Engineer: The target is a DUF86 domain-containing protein from Actinomycetes.

Target sequence: MNGCLCGGTRKRLADILDAAEKIAARVRRGRERYDADEDVQIVLTHLVQVIGEASFRLSSELTGRYRQVPWRQIVGMRHRVVHDYFAVDLDVLWAAASIDVPRLAEQVQGILDELTSHRDGIAGSHAAEDPER

Starting minibinder: MTPEEIAEVRREMRELHERYTKAREAALEALREHGDPDPDGDDPAVLQGTFAFDLLYYQDSFASGEMSAEEAKQGMREAFERHMARIERVMRKQ

Predicted structure:
């Protein structure tokens, strides 16, 4: 409905996608590397926190519009490392990184696509080739 | 929060994750053998995701003091049951 979103919304959604791609790159190196390399485990934990922080900064208007995304749970991930880093279940972290984050990325891309379509709602406006404004 | 409470929440998280993972893997195997009987069903997220976000959320809620150990464990169990019910719906349609 409201087509006037603050500039921060697109940035936060883009931050989620950027972090998700960095997670995907590490997941593609395989479970075996993840199990063996504490640095990869630390980086994945950090990137999950980045997604949580970016999600925390989204407006309640946006998150209320896309309730199919589990925003409350995702936002909770922003605190993850502070309390129990070495105690995190590495299987649960891997499942989040390898399965749930890619699904979230698809959902976030869909949100961005929908927001772009609403901005171009003027009849006769042809080119979604203009990336600005 | 006590060391015993921390261990209880961790154990609950691990046990539910393991049970869900086994069930999800079995359902995925069945779908590979028999096909998805309802690919356009009401639960499009079934099997495409896990409930790892729910598990991490409740663990963090306990660690932050927002929930007691019992509240967090109960939340984990309820999320587990919701996600298992979705797997069961998919498997019944075969």
């Amino acid at each position: 409905m409201n087509g006037c979103l603050c500039g921060g919304t697109r940035k936060r959604l883009a931050d989620i996608l950027d972090a998700a791609e960095k997670i995907a790159a590490r997941v593609r190196r395989g479970r075996e590397r993840y199990d063996a390399d504490e640095d990869v485990q630390i980086v994945l934990t950090h990137l999950v926190q980045v997604i949580g922080e970016a999600s925390f900064r989204l407006s309640s208007e946006l998150t209320g519009r896309y309730r199919q995304v589990p925003w409350r749970q995702i936002v909770g991930m922003r605190h993850r490392v502070v309390h129990d880093y070495f105690a995190v279940d590495l299987d649960v972290l891997w499942a989040a990184a390898s399965i749930d984050v890619p699904r979230l990325a698809e959902q976030v891309q869909g949100i961005l696509d929908e927001l772009t379509s609403h901005r171009d709602g003027i009849a006769g406006s042809h080119a979604a080739e203009d990336p600005e404004r | 929060m006590t060391p015993e409470e921390i261990a209880e929440v961790r154990r609950e998280m691990r046990e539910l994750h393991e049970r869900y993972t086994k069930a999800r893997e079995a359902a995925l195997e069945a779908l590979r053998e028999h096909g998805d009987p309802d690919p356009d069903g009401d639960d499009p997220a079934v099997l495409q995701g896990t409930f790892a976000f729910d598990l991490l959320y409740y663990q963090d809620s306990f660690a932050s003091g927002e929930m007691s150990a019992e509240e967090a464990k109960q939340g984990m169990r309820e999320a587990f049951e919701r996600h298992m019910a979705r797997i069961e719906r998919v498997m019944r349609k075969q």

Analyst: All structures and binding effects discussed here are computed predictions rather than measurements.

Engineer: The first mutant combines p.Ala45Lys and p.Leu56Arg. The binder's Ala45 grazes target Arg103, and Leu56 rests against target Met77 and Val92.

Analyst: The pair is predicted to impair binding severely, with no reliable bound arrangement. A charged arginine probably suits that hydrophobic patch poorly, though either edit could contribute. The starting design remains the parent.

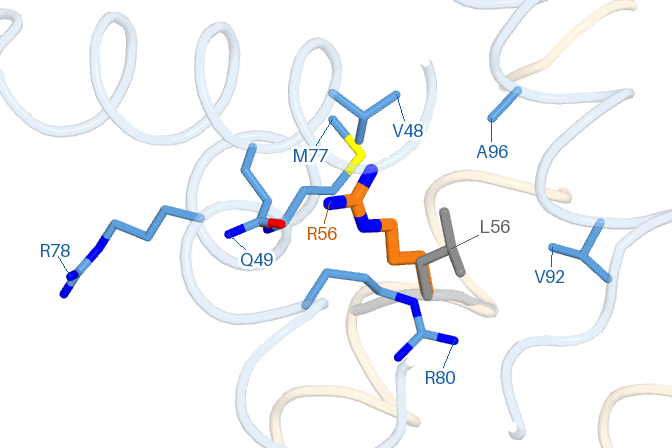
Binder edit p.Leu56Arg overlaid on the parent's pose near target Met77 and Val92, with the old side chain gray, the new one orange and target residues blue. Here and below, any dashes link polar atoms that lie close in one sampled model; the description keeps to bonds found in a majority of the models.

Engineer: What about p.Asp60Asn? This helix 3 aspartate lightly touches target Gly76, His79 and Arg80.

Analyst: It is predicted to improve binding and becomes the parent. Asn60 brushes target Gly76, Met77 and His79, and binder Ile6 gains packing against target Tyr85. A neutral amide may sit more easily there, but such light contacts don't explain the gain.

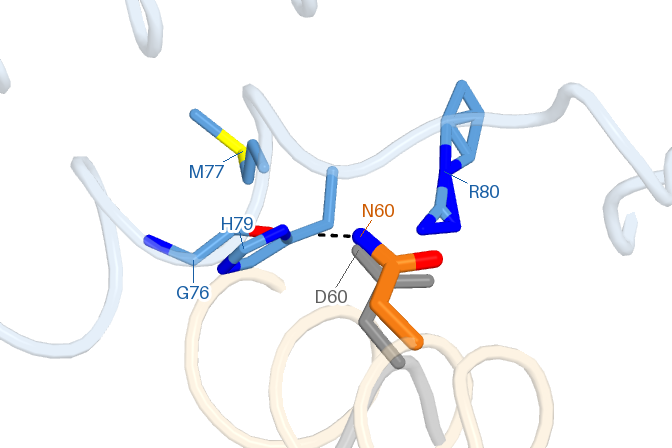
Edit p.Asp60Asn beside target Gly76, Met77, His79 and Arg80.

Engineer: In helix 1, p.Arg14Glu replaces an arginine that forms a salt bridge with target Asp89.

Analyst: That is predicted to diminish binding sharply, leaving no dependable pose. Reversing the charge likely turns attraction into repulsion. Arg14 stays.

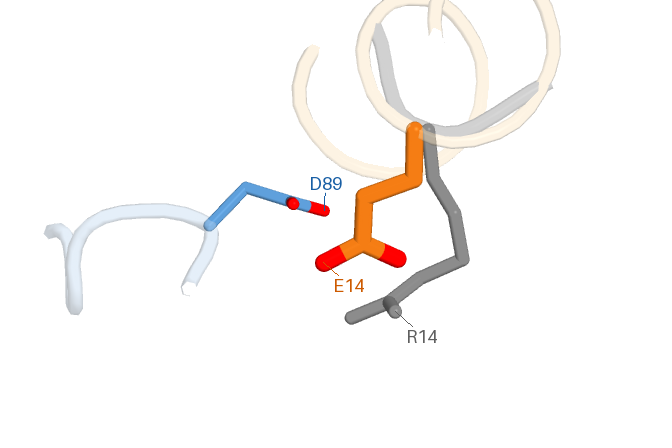
Edit p.Arg14Glu overlaid on the parent's pose near target Asp89.

Engineer: How do p.Met13Tyr and p.Ala63Tyr fare together? Met13 lies against target Asp89 and Val92, and Ala63 against target Phe86.

Analyst: They are predicted to impair binding greatly and are dropped. No convincing complex emerges. Either ring might crowd its site, but the effects can't be separated.

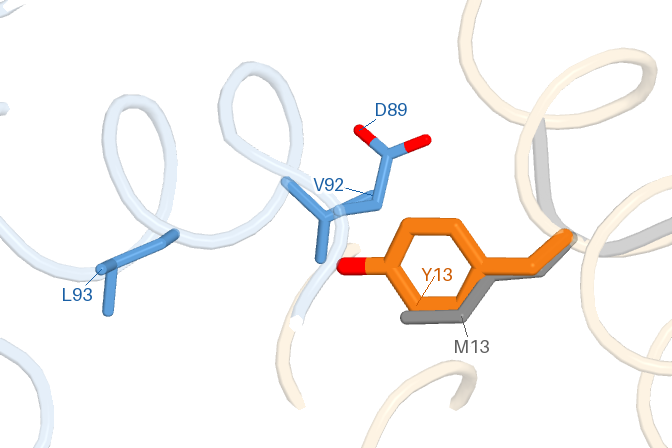
Edit p.Met13Tyr overlaid on the parent's pose near target Asp89, Val92 and Leu93.

Engineer: And p.Ala45Lys alone, where the helix 2 alanine just reaches target Arg103?

Analyst: Predicted binding is essentially unchanged, so the parent stands. Lys45 also only skims that arginine. This points to Arg56 as the likely problem in the earlier pair.

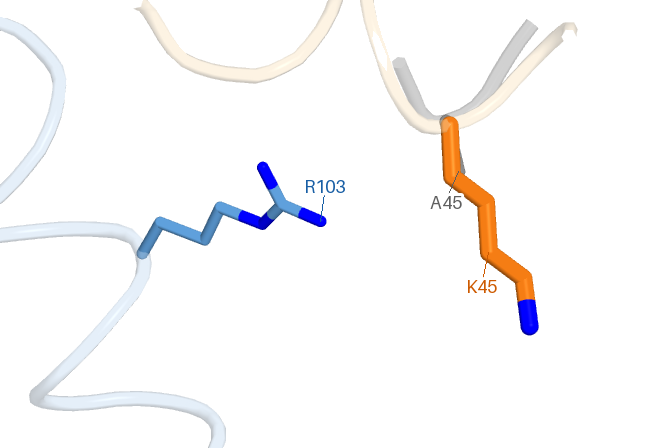
Edit p.Ala45Lys near target Arg103.

Engineer: Also in helix 2, p.Gln48Asn shortens a side chain in faint contact with target Ile99 and Arg103.

Analyst: It makes little predicted difference and isn't kept. Asn48 retains those faint contacts. Binder Arg10 gains a hydrogen bond to the backbone of target Ala87, while binder His17 loses one to the backbone of target Asp91, and binder Val9 leaves target Phe86.

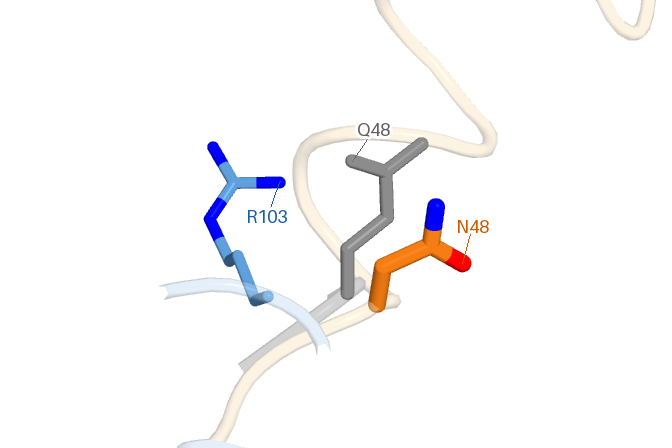
Edit p.Gln48Asn near target Arg103.

Engineer: Consider p.Arg14His, p.Tyr57His and p.Ala63Leu. Arg14 pairs with target Asp89, and Ala63 meets target Phe86. Tyr57 hydrogen-bonds to target Arg72 and packs against it, Gln73 and Gly76.

Analyst: This mutant is predicted to diminish binding substantially and is discarded. His14 offers target Asp89 a hydrogen bond in place of the salt bridge, His57 keeps only target Gln73, and Leu63 still meets target Phe86. Losing the charge pair and the Arg72 bond may outweigh new contacts elsewhere, including those with target His79.

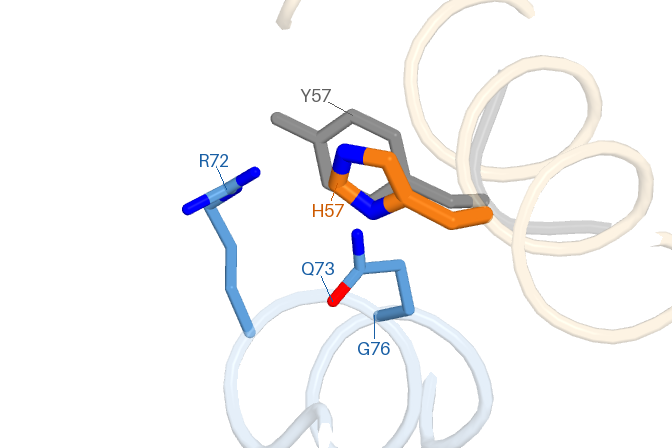
Edit p.Tyr57His beside target Arg72, Gln73 and Gly76.

Engineer: What does p.Gln48His do to the glutamine's glancing contact with target Ile99 and Arg103?

Analyst: Binding is predicted to stay about level, and Gln48 remains. Histidine touches the same residues just as lightly, suggesting a tolerant edge position.

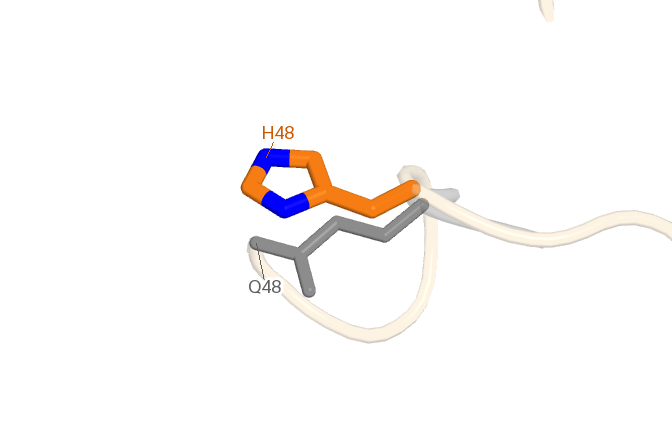
Close-up of binder edit p.Gln48His.

Engineer: Now take p.Asp36Lys, p.Thr50Gly and p.Asp54Ala. Asp36, in a loop, has no lasting target contact. Thr50, also in a loop, packs against target Ile99 and hydrogen-bonds to target Asp100. Asp54, in helix 3, hydrogen-bonds to target Gln73.

Analyst: Together they are predicted to boost binding, and all enter the parent. Lys36 makes no stable contact, while Gly50 and Ala54 only brush target Asp100 and Gln73, respectively. However, the backbones of binder Ala52 and Phe53 now hydrogen-bond to Asp100, and Phe53 reaches target Leu104. Smaller side chains may let helix 3 settle in, though no edit is isolated.

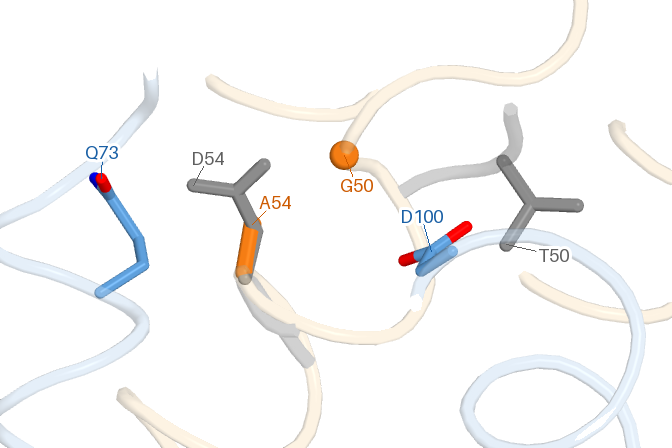
Edits p.Thr50Gly and p.Asp54Ala near target Gln73 and Asp100, with the old binder overlaid on the new pose.

Engineer: What happens with p.Arg10Lys, p.Gly50Phe and p.Ala52Glu? Arg10 bonds to the backbone of target Ala87, and Gly50 skims target Asp100. Ala52 sits against target Ala95 and Ala96, its backbone bonded to Asp100.

Analyst: The combination is predicted to impair binding heavily, without a trustworthy pose, so the parent holds. Glu52 could repel target Asp100 and Phe50 could crowd it, while Lys10 might miss its backbone partner.

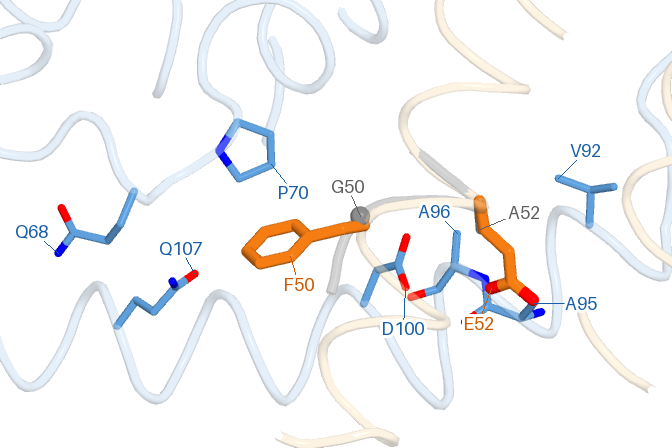
Edits p.Ala52Glu and p.Gly50Phe overlaid on the parent's pose near target Ala95, Ala96 and Asp100.

Engineer: Another mutant has p.Ala52Arg and p.Leu56Phe. The alanine nestles against target Ala95 and Ala96, the leucine against target Met77 and Val92.

Analyst: These are predicted to diminish binding markedly and aren't retained. Arg52 forms a salt bridge with target Asp100, and Phe56 adds target Val88, Leu93 and Ala96. Yet binder His17, Arg24 and Phe53 lose packing on target Asp91, Ile99 and Ala96, respectively. The extra bulk may displace neighbours, so more local contact needn't mean a better fit.

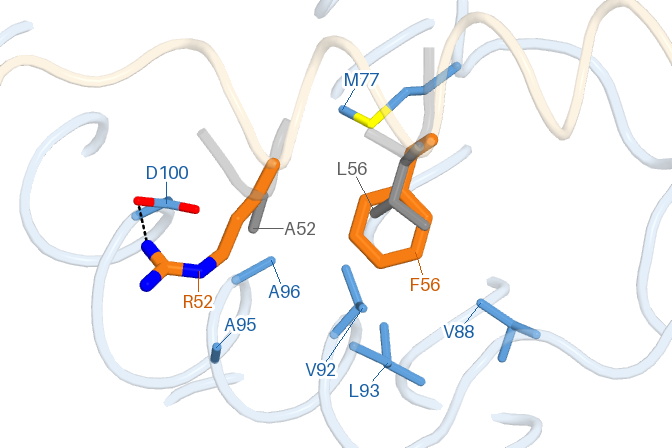
Edits p.Leu56Phe and p.Ala52Arg among target Met77, Val88, Val92, Leu93, Ala96 and Asp100.

Engineer: How about p.His17Tyr, p.Gly50Asp and p.Ala54Trp? His17 leans on target Asp91 and Val92, while Gly50 grazes target Asp100 and Ala54 grazes target Gln73.

Analyst: They are predicted to impair binding drastically and are set aside. The bound geometry is uncertain. Larger rings or an acid near target Asp100 could each be responsible.

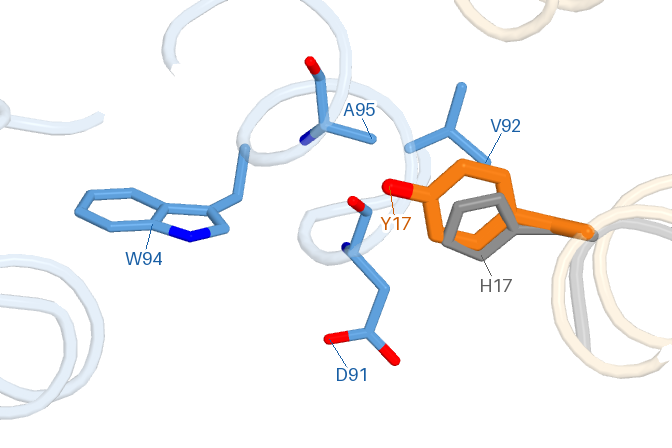
Edit p.His17Tyr overlaid on the parent's pose near target Asp91, Val92, Trp94 and Ala95.

Engineer: With p.Ala52Gly, the methyl group touching target Ala95 and Ala96 goes away.

Analyst: Predicted binding holds roughly steady, and the parent keeps alanine. Gly52 loses that packing but retains the backbone bond to target Asp100, which may matter more. Binder Asn60 gains a bond to the backbone of target Gly76, and binder Glu66 pairs with target Arg80, perhaps compensating.

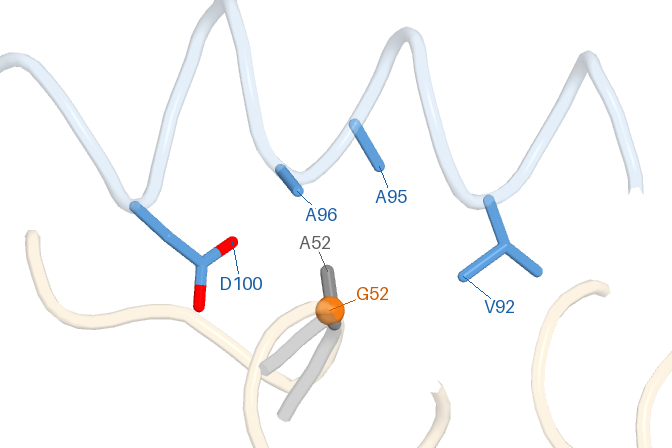
Edit p.Ala52Gly near target Ala95, Ala96 and Asp100.

Engineer: Next come p.Gln48Asn and p.Tyr57Asp. Gln48 now skims target Ile99 and Asp100. Tyr57 hydrogen-bonds to target Arg72 and also covers Gln73 and Gly76.

Analyst: This pair is predicted to improve binding and becomes the parent. Asp57 forms salt bridges with target Arg72 and Arg80 while still packing on Gln73 and Gly76. Asn48 settles against target Ile99 and Arg103. The Asn60 and Glu66 links reappear, and binder Ala63 reaches target Val82. Since p.Gln48Asn alone changed little in an earlier parent, charge pairing at 57 is the likelier cause, though it isn't isolated.

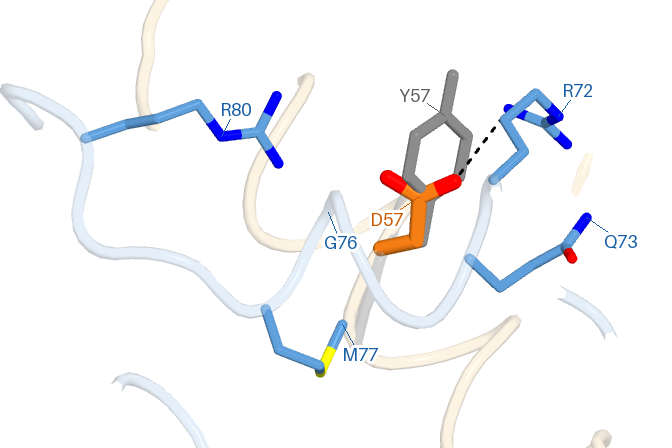
Edit p.Tyr57Asp among target Arg72, Gln73, Gly76 and Arg80.

Engineer: What of p.Gly49Gln, p.Ala52Gly and p.Phe53Lys? Gly49 brushes target Asp100 and Arg103, and Ala52 meets target Ala95 and Ala96. Phe53 packs among target Ile74, Met77, Ala96, Asp100, Val101 and Leu104.

Analyst: The mutant is predicted to diminish binding steeply and is dropped, with no credible placement on the target. Gly52 was tolerated earlier, so I suspect the lysine in a mostly hydrophobic pocket, although Gln49 may contribute.

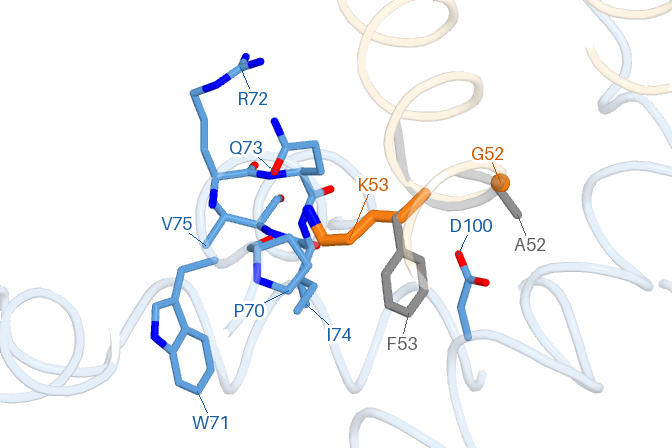
Edits p.Phe53Lys and p.Ala52Gly overlaid on the parent's pose near target Gln73, Ile74 and Asp100.

Engineer: And p.Arg14Lys, at the salt bridge to target Asp89?

Analyst: No appreciable change in binding is predicted, so Arg14 stays. Lys14 pairs with target Asp89 and Asp91. Set beside the glutamate result, this suggests that positive charge matters more than arginine's shape.

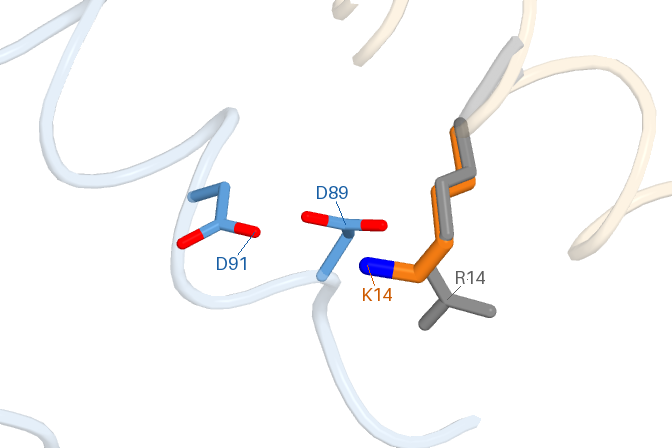
Edit p.Arg14Lys near target Asp89 and Asp91.

Engineer: Suppose p.Arg14Lys joins p.Ala52Gly and p.Ala63Gly. Arg14 pairs with target Asp89, and Ala52 touches target Ala95 and Ala96. Ala63 packs against target Val82 and Phe86, with a backbone-to-backbone bond to target His83.

Analyst: Predicted binding is much the same, and the parent is retained. Lys14 pairs with target Asp91, Gly52 keeps its bond to target Asp100, and Gly63 merely brushes target Val81. A new hydrogen bond from binder Ser61 to target Arg80 may offset the lost contacts.

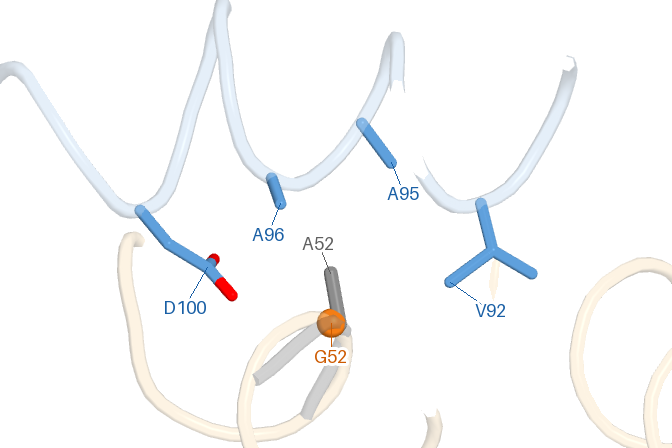
Edit p.Ala52Gly beside target Val92, Ala95, Ala96 and Asp100.

Engineer: Which design comes out best overall?

Analyst: The one carrying p.Asp36Lys, p.Gln48Asn, p.Thr50Gly, p.Asp54Ala, p.Tyr57Asp and p.Asp60Asn. Together these are predicted to boost binding greatly over the start, with a confidently modelled interface.

Final sequence: MTPEEIAEVRREMRELHERYTKAREAALEALREHGKPDPDGDDPAVLNGGFAFALLDYQNSFASGEMSAEEAKQGMREAFERHMARIERVMRKQ

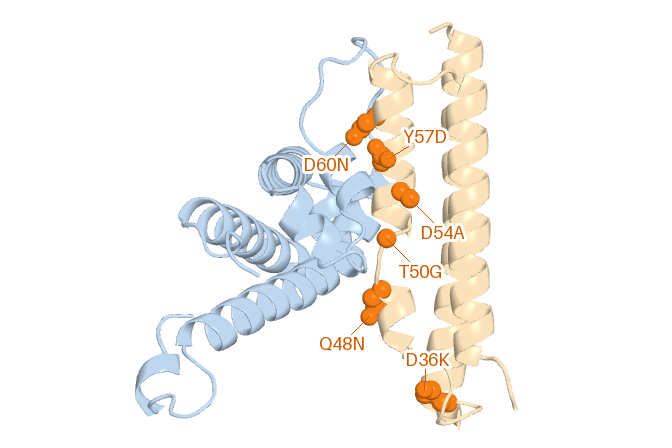
The final complex, with the target pale blue, the binder pale orange and side chains differing from the start as orange spheres.

Engineer: What does this target want from a binder?

Analyst: The predictions favor a hydrophobic centre: binder Phe53 in the pocket around target Ile74, Met77, Val101 and Leu104, with binder Met13, Leu55 and Leu56 against target Val92. Binder Ile6, Phe62 and Ala63 pack around target Phe86.

Around that centre, they favor complementary charges: arginine or lysine at binder position 14 for target Asp89 or Asp91, and binder Asp57 and Glu66 for the patch formed by target Arg72 and Arg80. Neutral asparagine is preferred to aspartate at binder position 60. Small residues at binder positions 50, 52 and 54 appear to leave room for backbone bonds to target Asp100, while 45 and 48 look tolerant.

The clearest thing to avoid is negative charge at binder position 14. Charges at 53 or 56 and bulky replacements at 50, 52, 54 or 63 also look unfavorable, though that evidence comes from combined edits.